The target was ADP-ribose pyrophosphatase from Eubacteriales.

Target sequence: MIFEEKKIASERIYEGAILNVRRDEVTAVKGHAYREIIEHNGAVAMIAIKDDGNVIMVSQYRYACGRAVLEIPAGKIDKGETDPAQVAARELREETGYTAGNIKYLGKINPSVAYSEEVIYIYAMTDLTPGEQDLDDDEALDVVEYPFGEIYEMAAQGKLIDAKTVAGLLMAKEQLRDILLP

Starting minibinder: DEFDRLLAEYGLAGKHTPEGTSAFRIAFGVVKRRYAEAGNTNPKDAFEMAYKRFQVYQARKAAQ

Modelled complex:
């Protein structure tokens, strides 16, 4: 049986540049409990597919992981932005230089349901035109390409650690399988 | 380009939405690569197979 927890009280513990943390006291199945919640405005992630079936990937150093991580392009949704598809178009161009002529919503994930409100909206981006990157001053990344089948197989074999990347490749495989794979 | 020429040759120019044309173009690129790896570099063979795959894609999308 599912027990719906109700907020009793809330306290902001941390306010940061990209996330906030609150601690809520809630009703629980037995008495009260505390829930530490990461507040985040959400993000977009992009499966960008060239006419030859190659997927645009990025590789960048992720301090929290202590290594370079291979990912699909992604960006945060800023406060006040209400159209994730437009955010996806802007972030793709800024990170990779590619402009998409067609954008298709694939689905969404919450990468950490136990303690984070973050939702990542995932889009397929097609009809790509190359252009100039516009990276932030603190960004350094490499743009690389993989045939879709190759990068999908890497994800399926557990060789990719980024949740939105694995989820996005799975959604794209199912929703575009007739044009991407035999 | 090659895809546009074949699209016109087969009487398919202007028959699809921009999204549909983009999907078909990708299918052509994927099949062409696979056919070339198998020794078939005839672009018409790849185009015709890609069209069949594209039609399945459209039918599946229309059923959703």
């Amino acid at each position: 049986m599912i027990f719906e927890e109700k907020k009793i009280a809330s306290e902001r513990i941390y306010e940061g540049a990209i996330l906030n943390v609150r601690r809520d006291e809630v009703t629980a199945v037995k008495g009260h409990a505390y829930r530490e919640i990461i507040e985040h405005n959400g993000a977009v992630a992009m499966i960008a597919i060239k006419d030859d079936g190659n997927v645009i990937m990025v590789s960048q150093y992720r301090y929290a992981c202590g290594r370079a991580v291979l990912e699909i392009p992604a960006g945060k949704i800023d406060k006040g932005e209400t159209d994730p598809a437009q955010v996806a178009a802007r972030e793709l161009r800024e990170e990779t230089g590619y402009t998409a002529g067609n954008i298709k919503y694939l689905g969404k994930i919450n990468p950490s349901v136990a303690y984070s409100e973050e939702v990542i909206y995932i889009y397929a981006m097609t009809d790509l035109t190359p252009g100039e990157q516009d990276l932030d001053d603190d960004e350094a990344l490499d743009v690389v390409e993989y045939p879709f089948g190759e990068i999908y197989e890497m994800a399926a074999q557990g060789k990719l650690i980024d949740a939105k990347t694995v989820a996005g490749l799975l959604m794209a495989k199912e929703q575009l399988r007739d044009i991407l794979l035999p | 380009d090659e895809f546009d020429r074949l699209l016109a040759e087969y009487g398919l120019a202007g028959k699809h939405t921009p999204e549909g044309t983009s999907a078909f173009r990708i299918a052509f690129g994927v099949v062409k690569r696979r056919y070339a790896e198998a020794g078939n570099t005839n672009p018409k063979d790849a185009f015709e197979m890609a069209y069949k795959r594209f039609q399945v894609y459209q039918a599946r999308k229309a059923a959703q």

All structures and binding effects described here were computed, and none is an experimental finding.

The first trial combined R34M and R53Q. Both binder arginines lay against target P182, and R53 also packed on target D178 and hydrogen-bonded to the backbone of D178 and L181. With these mutations introduced, predicted affinity fell far below that of the starting design, which remained the incumbent. No reliable pose emerged, and neither mutation could be blamed alone.

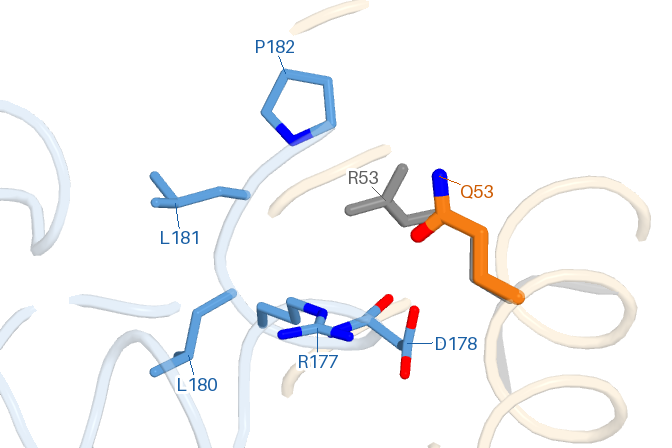
R53Q overlaid on the incumbent's pose near target D178, L181 and P182, with the old side chain gray, the new one orange and target residues blue. Here and below, any dashes link polar atoms that lie close in one sampled model; the discussion ignores those that don't recur across predictions.

Y57F removed the hydroxyl from a tyrosine in binder helix 3 that rested on target L176 and I179. The modelled complex was likely far looser than the incumbent's, and its geometry was uncertain. Since phenylalanine keeps the ring, the hydroxyl appeared to matter, though the packing did not explain why.

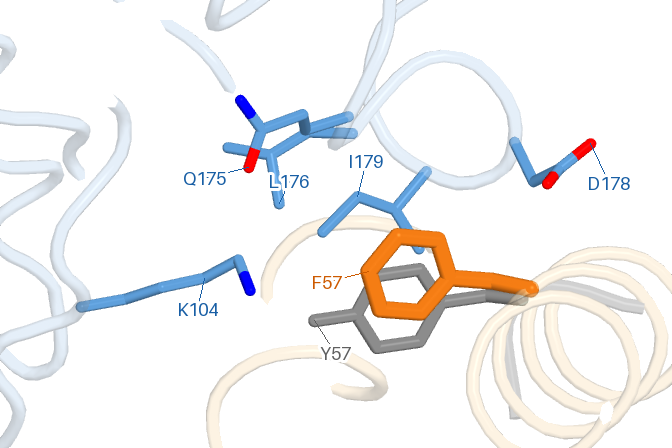
Y57F overlaid on the incumbent's pose near target K104, L176 and I179.

R53M and R60A replaced two helix 3 arginines, the first bonded to the target backbone, the second salt-bridged to target D178 near R177. After these mutations, the binder showed a large predicted loss in affinity. It could not be placed reliably, perhaps because neither new side chain can donate a hydrogen bond.

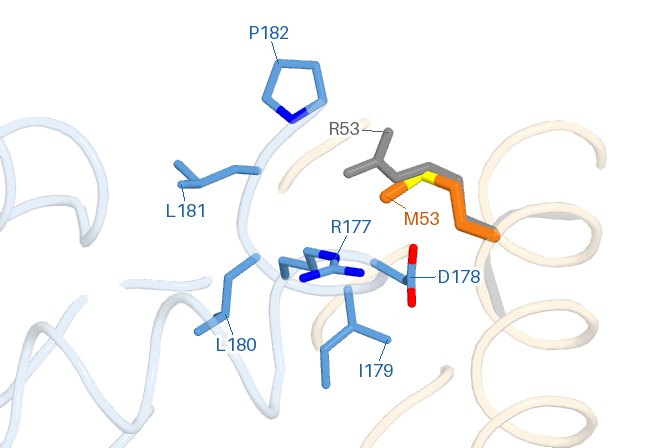
R53M overlaid on the incumbent's pose near target D178 and L181.

The binder was next changed by R60E, reversing the charge that paired with target D178. What followed was severe impairment of predicted binding, with no dependable pose. Repulsion between the two carboxylates was a plausible cause.

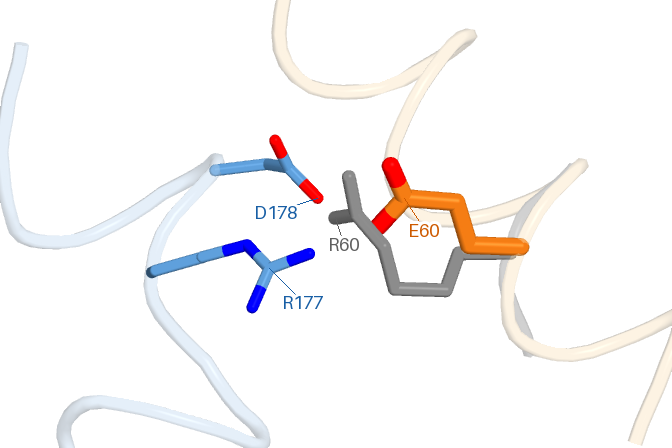
R60E overlaid on the incumbent's pose near target R177 and D178.

R53F put an aromatic ring where arginine had bonded to the backbone of target D178 and L181. With it introduced, computed affinity fell sharply. The pose was unresolved, probably because a phenyl ring offers backbone carbonyls no hydrogen bond donor.

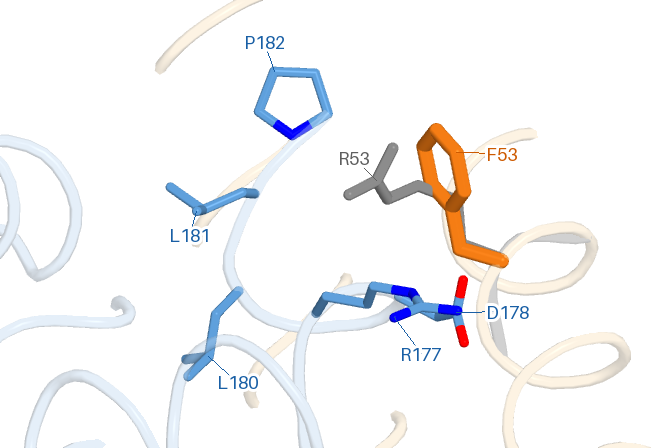
R53F overlaid on the incumbent's pose near target D178, L181 and P182.

R34H altered the residue in binder helix 2 that leaned on target P182. The modelled complex was likely much tighter, and this variant became the incumbent. Histidine kept the proline contact, while binder V30 gained target L181 and binder R53 stopped packing on P182. A compact ring may have suited the proline better than a long, flexible arginine.

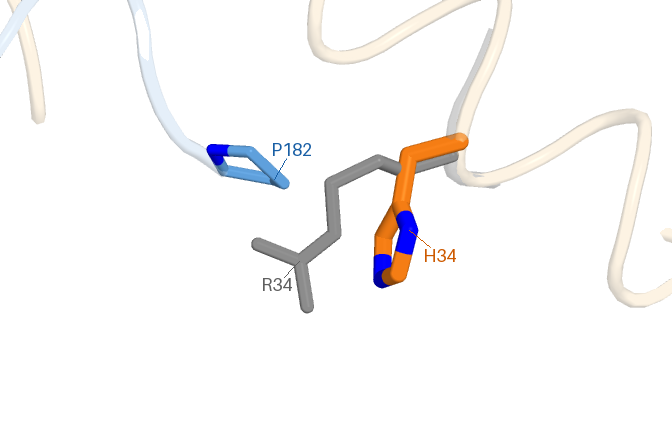
R34H beside target P182.

R33S shortened a helix 2 arginine that packed and formed a salt bridge with target D52 and hydrogen-bonded to target N54. Afterward, the binder showed a large loss in predicted affinity relative to the new incumbent. Serine made no lasting target contact, and binder V30 lost target L181. New packing by binder R53 and R60 apparently did not compensate for a side chain too short to reach this polar patch.

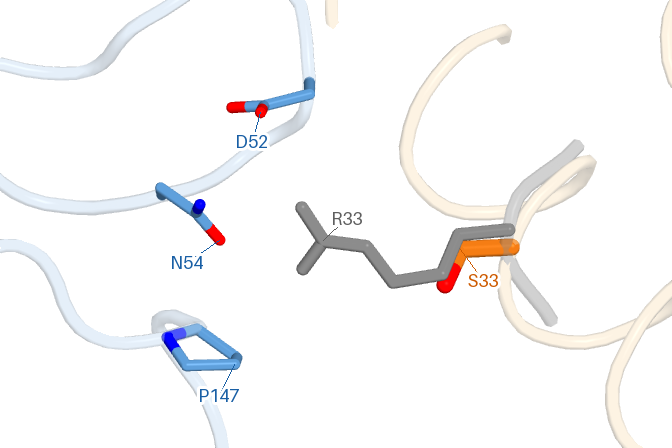
R33S near target D52 and N54.

E19T and R53Y changed a binder glutamate resting on target N102 and the arginine that engaged both the backbone and carboxylate of target D178. Predicted binding was greatly impaired, and no credible pose was found. The result resembled the other replacements of R53, although the share due to E19T was unknown.

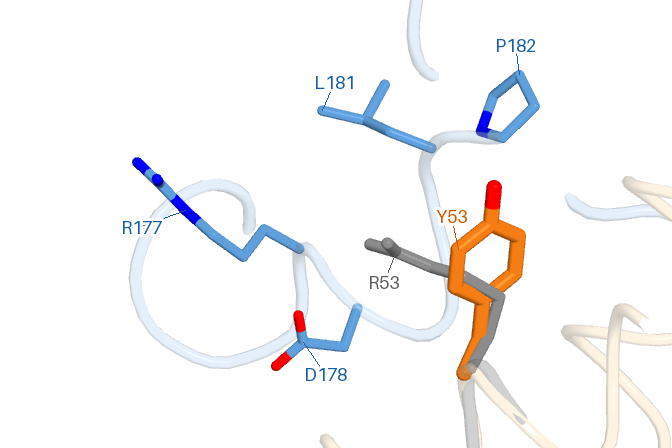
R53Y overlaid on the incumbent's pose near target D178 and L181.

Y57K exchanged the ring lying on target L176 and I179 for a flexible, charged chain. With lysine introduced, modelled affinity fell steeply. The binder's placement became uncertain, and lysine was presumably a poor cover for these hydrophobic residues.

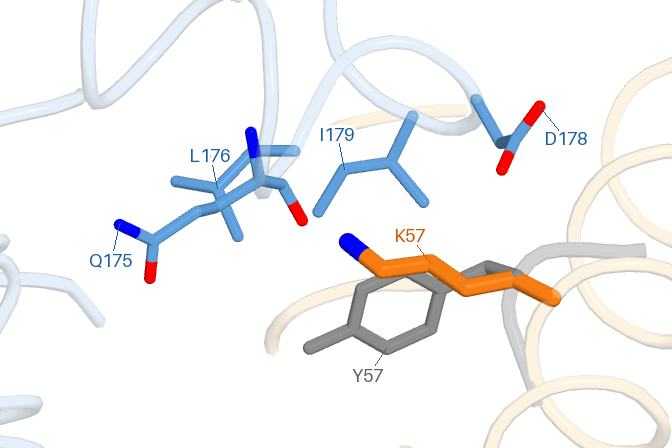
Y57K overlaid on the incumbent's pose near target L176 and I179.

E19Q and V30H altered the glutamate beside target N102 and a valine nestled against target L180, L181 and P182. The complex was predicted to be far looser and had no trustworthy pose. A larger, polar histidine may have fitted the valine's nonpolar site badly, but the trial did not separate the mutations.

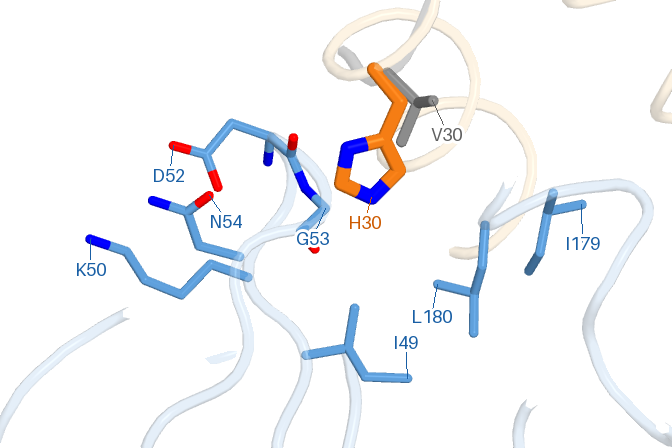
V30H overlaid on the incumbent's pose near target G53, I179 and L180.

A23L enlarged a helix 2 alanine touching target I179, while K61Q replaced a helix 3 lysine with no persistent target contact. After these mutations, the binder showed a large gain in predicted affinity, and both joined R34H in the incumbent. L23 reached target L176 as well as I179, whereas Q61 only grazed target K104 and Q175. Binder E19 gained a salt bridge to target K104, binder S22 a hydrogen bond to target T126, and binder I26 contact with I179. Fuller hydrophobic packing may have seated the helix better, though neither mutation was tested alone.

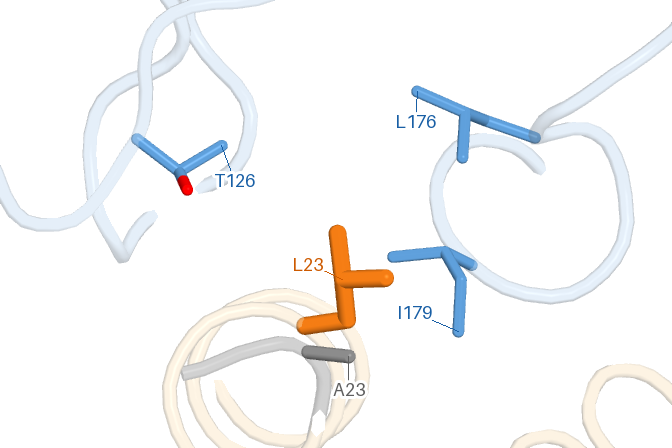
A23L among target T126, L176 and I179.

The binder was then changed by V30I, adding a carbon to the side chain against target L180 and P182. What followed was impairment of predicted binding. Isoleucine kept both contacts and reached target G53, but binder R33 lost its hydrogen bond to the backbone of target D52. The extra bulk may have disturbed that neighbouring interaction.

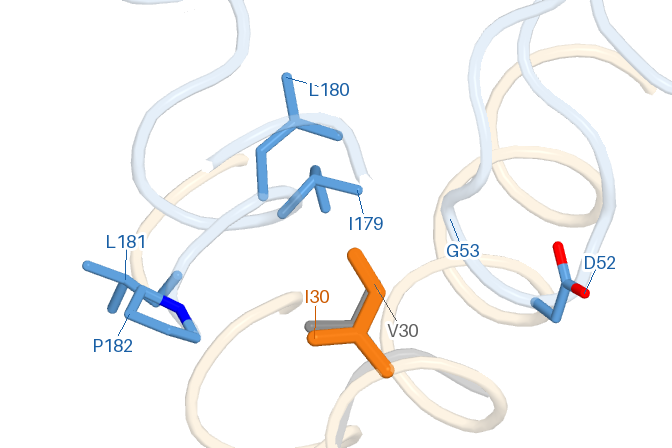
V30I near target D52, G53, L180 and P182.

G29H and R33V replaced a glycine that skimmed target D51 and D52 and the arginine bonded to target D52 and N54. With the pair introduced, computed affinity fell. H29 packed on both aspartates, but V33 made no sustained contact. Binder R25 gained a salt bridge to D51, while binder E19 and S22 lost their bonds to target K104 and T126. The polar losses probably outweighed the gains.

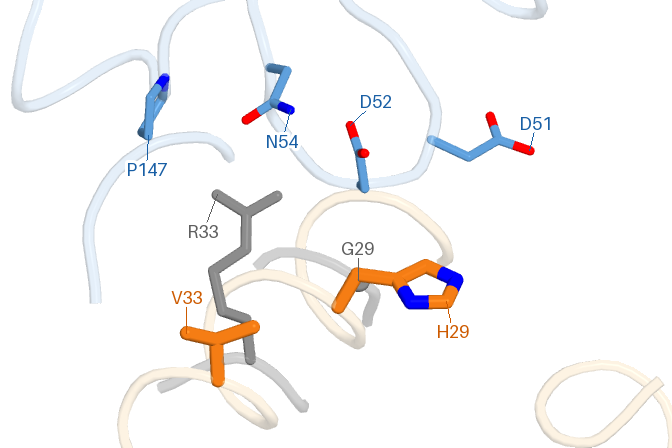
G29H and R33V near target D51, D52 and N54.

R33N substituted a neutral amide for the same arginine at target D52 and N54. The modelled complex was likely about as tight as with the incumbent, which was retained. Asparagine only brushed D52, so the salt bridge seemed dispensable here. The contacts did not explain why serine had fared so much worse, although it was tried in an earlier incumbent.

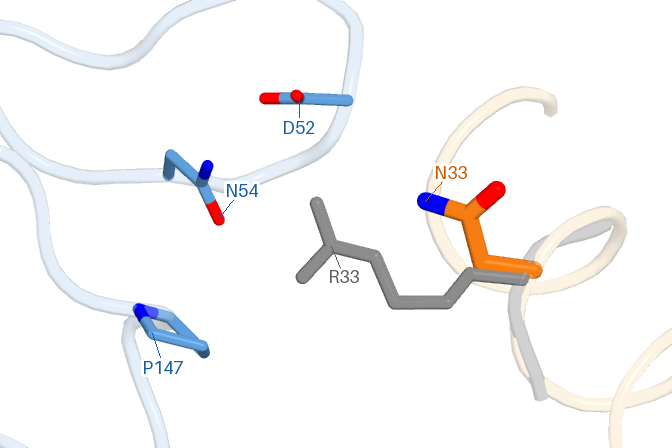
R33N near target D52 and N54.

H34E placed a carboxylate where histidine lay on target P182. The binder showed approximate parity in predicted affinity, and H34 stayed. Glutamate scarcely met the proline, and binder V30 lost its packing on target L180 and P182. The earlier gain at position 34 may therefore have owed more to removing arginine than to adding a ring.

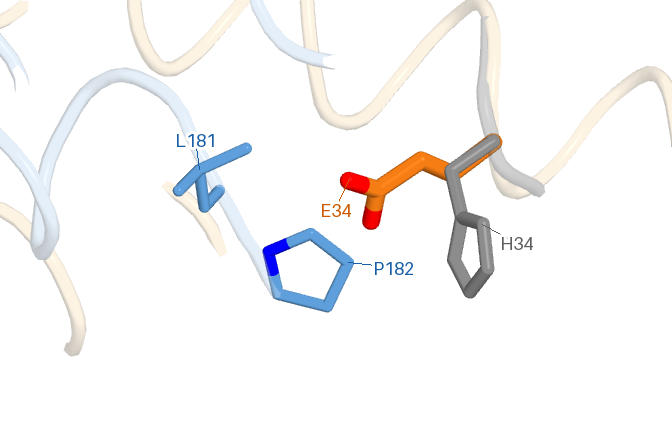
H34E beside target L181 and P182.

R60Q neutralized an arginine that paired with target D178 but also pressed against the positively charged target R177. Essentially no net effect on predicted binding followed, and R60 was kept. Glutamine made only glancing contact with D178. Lost attraction and relieved repulsion may have cancelled, without the acid-to-acid conflict expected of R60E.

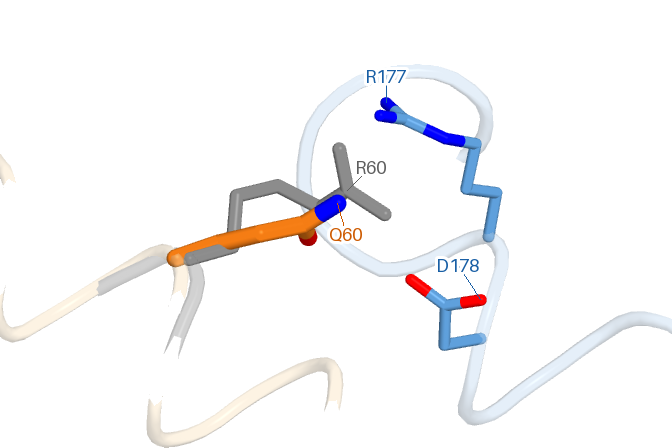
R60Q beside target R177 and D178.

E19P replaced the helix 2 glutamate that packed on target N102 and paired with target K104. With proline introduced, predicted affinity fell. The salt bridge vanished and contact with N102 became marginal, losses that new packing of binder S22 on target D127 apparently could not offset.

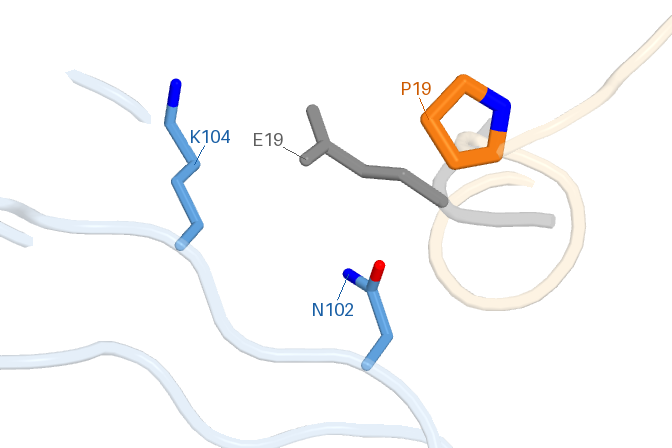
E19P near target N102 and K104.

R53V and R60Y replaced the arginine bonded to the backbone of target R177, D178 and L181 and the one salt-bridged to D178. The modelled complex was likely far looser, with no well-defined pose. Valine's inability to make those backbone bonds was a plausible cause, though tyrosine may have contributed.

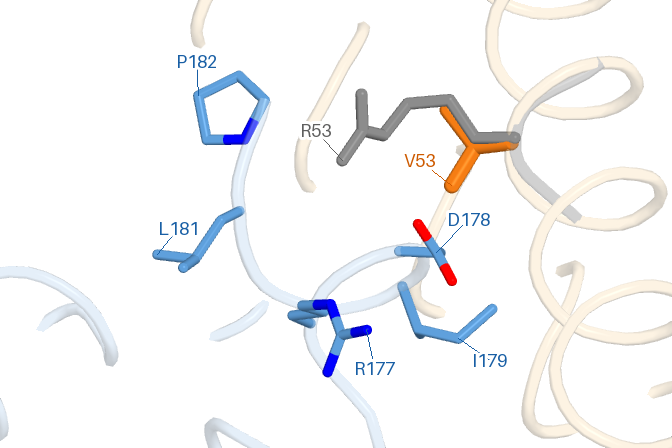
R53V overlaid on the incumbent's pose near target R177, D178 and L181.

The best design overall carried R34H, A23L and K61Q. Its interface was modelled with confidence, and its predicted binding was far stronger than that of the start.

Final sequence: DEFDRLLAEYGLAGKHTPEGTSLFRIAFGVVKRHYAEAGNTNPKDAFEMAYKRFQVYQARQAAQ

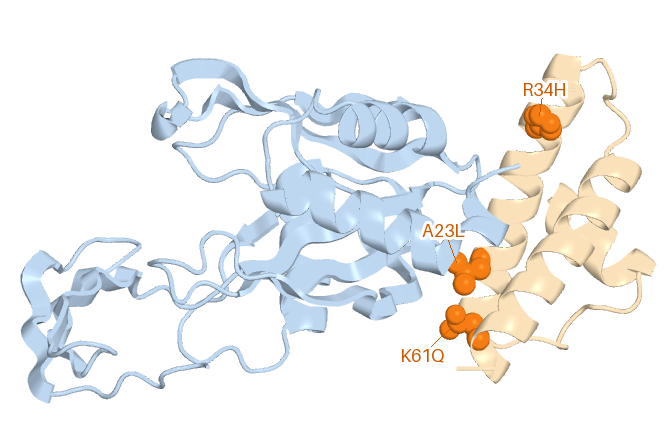
The whole final complex, with the target pale blue, the binder pale orange and the side chains that differ from the start as orange spheres.

The predictions favored a binder that covered the target's hydrophobic residues closely, with L23 and Y57 on target L176 and I179, binder I26 and A27 also on I179, and a compact valine at position 30 against target L180 and P182. They favored arginine at binder position 53 to bond to the backbone at the end of the target's helix, and every variant lacking it fared far worse. Position 57 called for tyrosine, which in the final model also hydrogen-bonded to target K104. Around this core, binder E19 paired with K104 and binder S22 bonded to target T126.

Other binder positions allowed some choice: arginine or asparagine at 33, histidine or glutamate at 34, and arginine or glutamine at 60. The predictions disfavored proline at 19, extra bulk at 30, serine at 33, arginine at 34, phenylalanine or lysine at 57, and a glutamate at 60 facing target D178.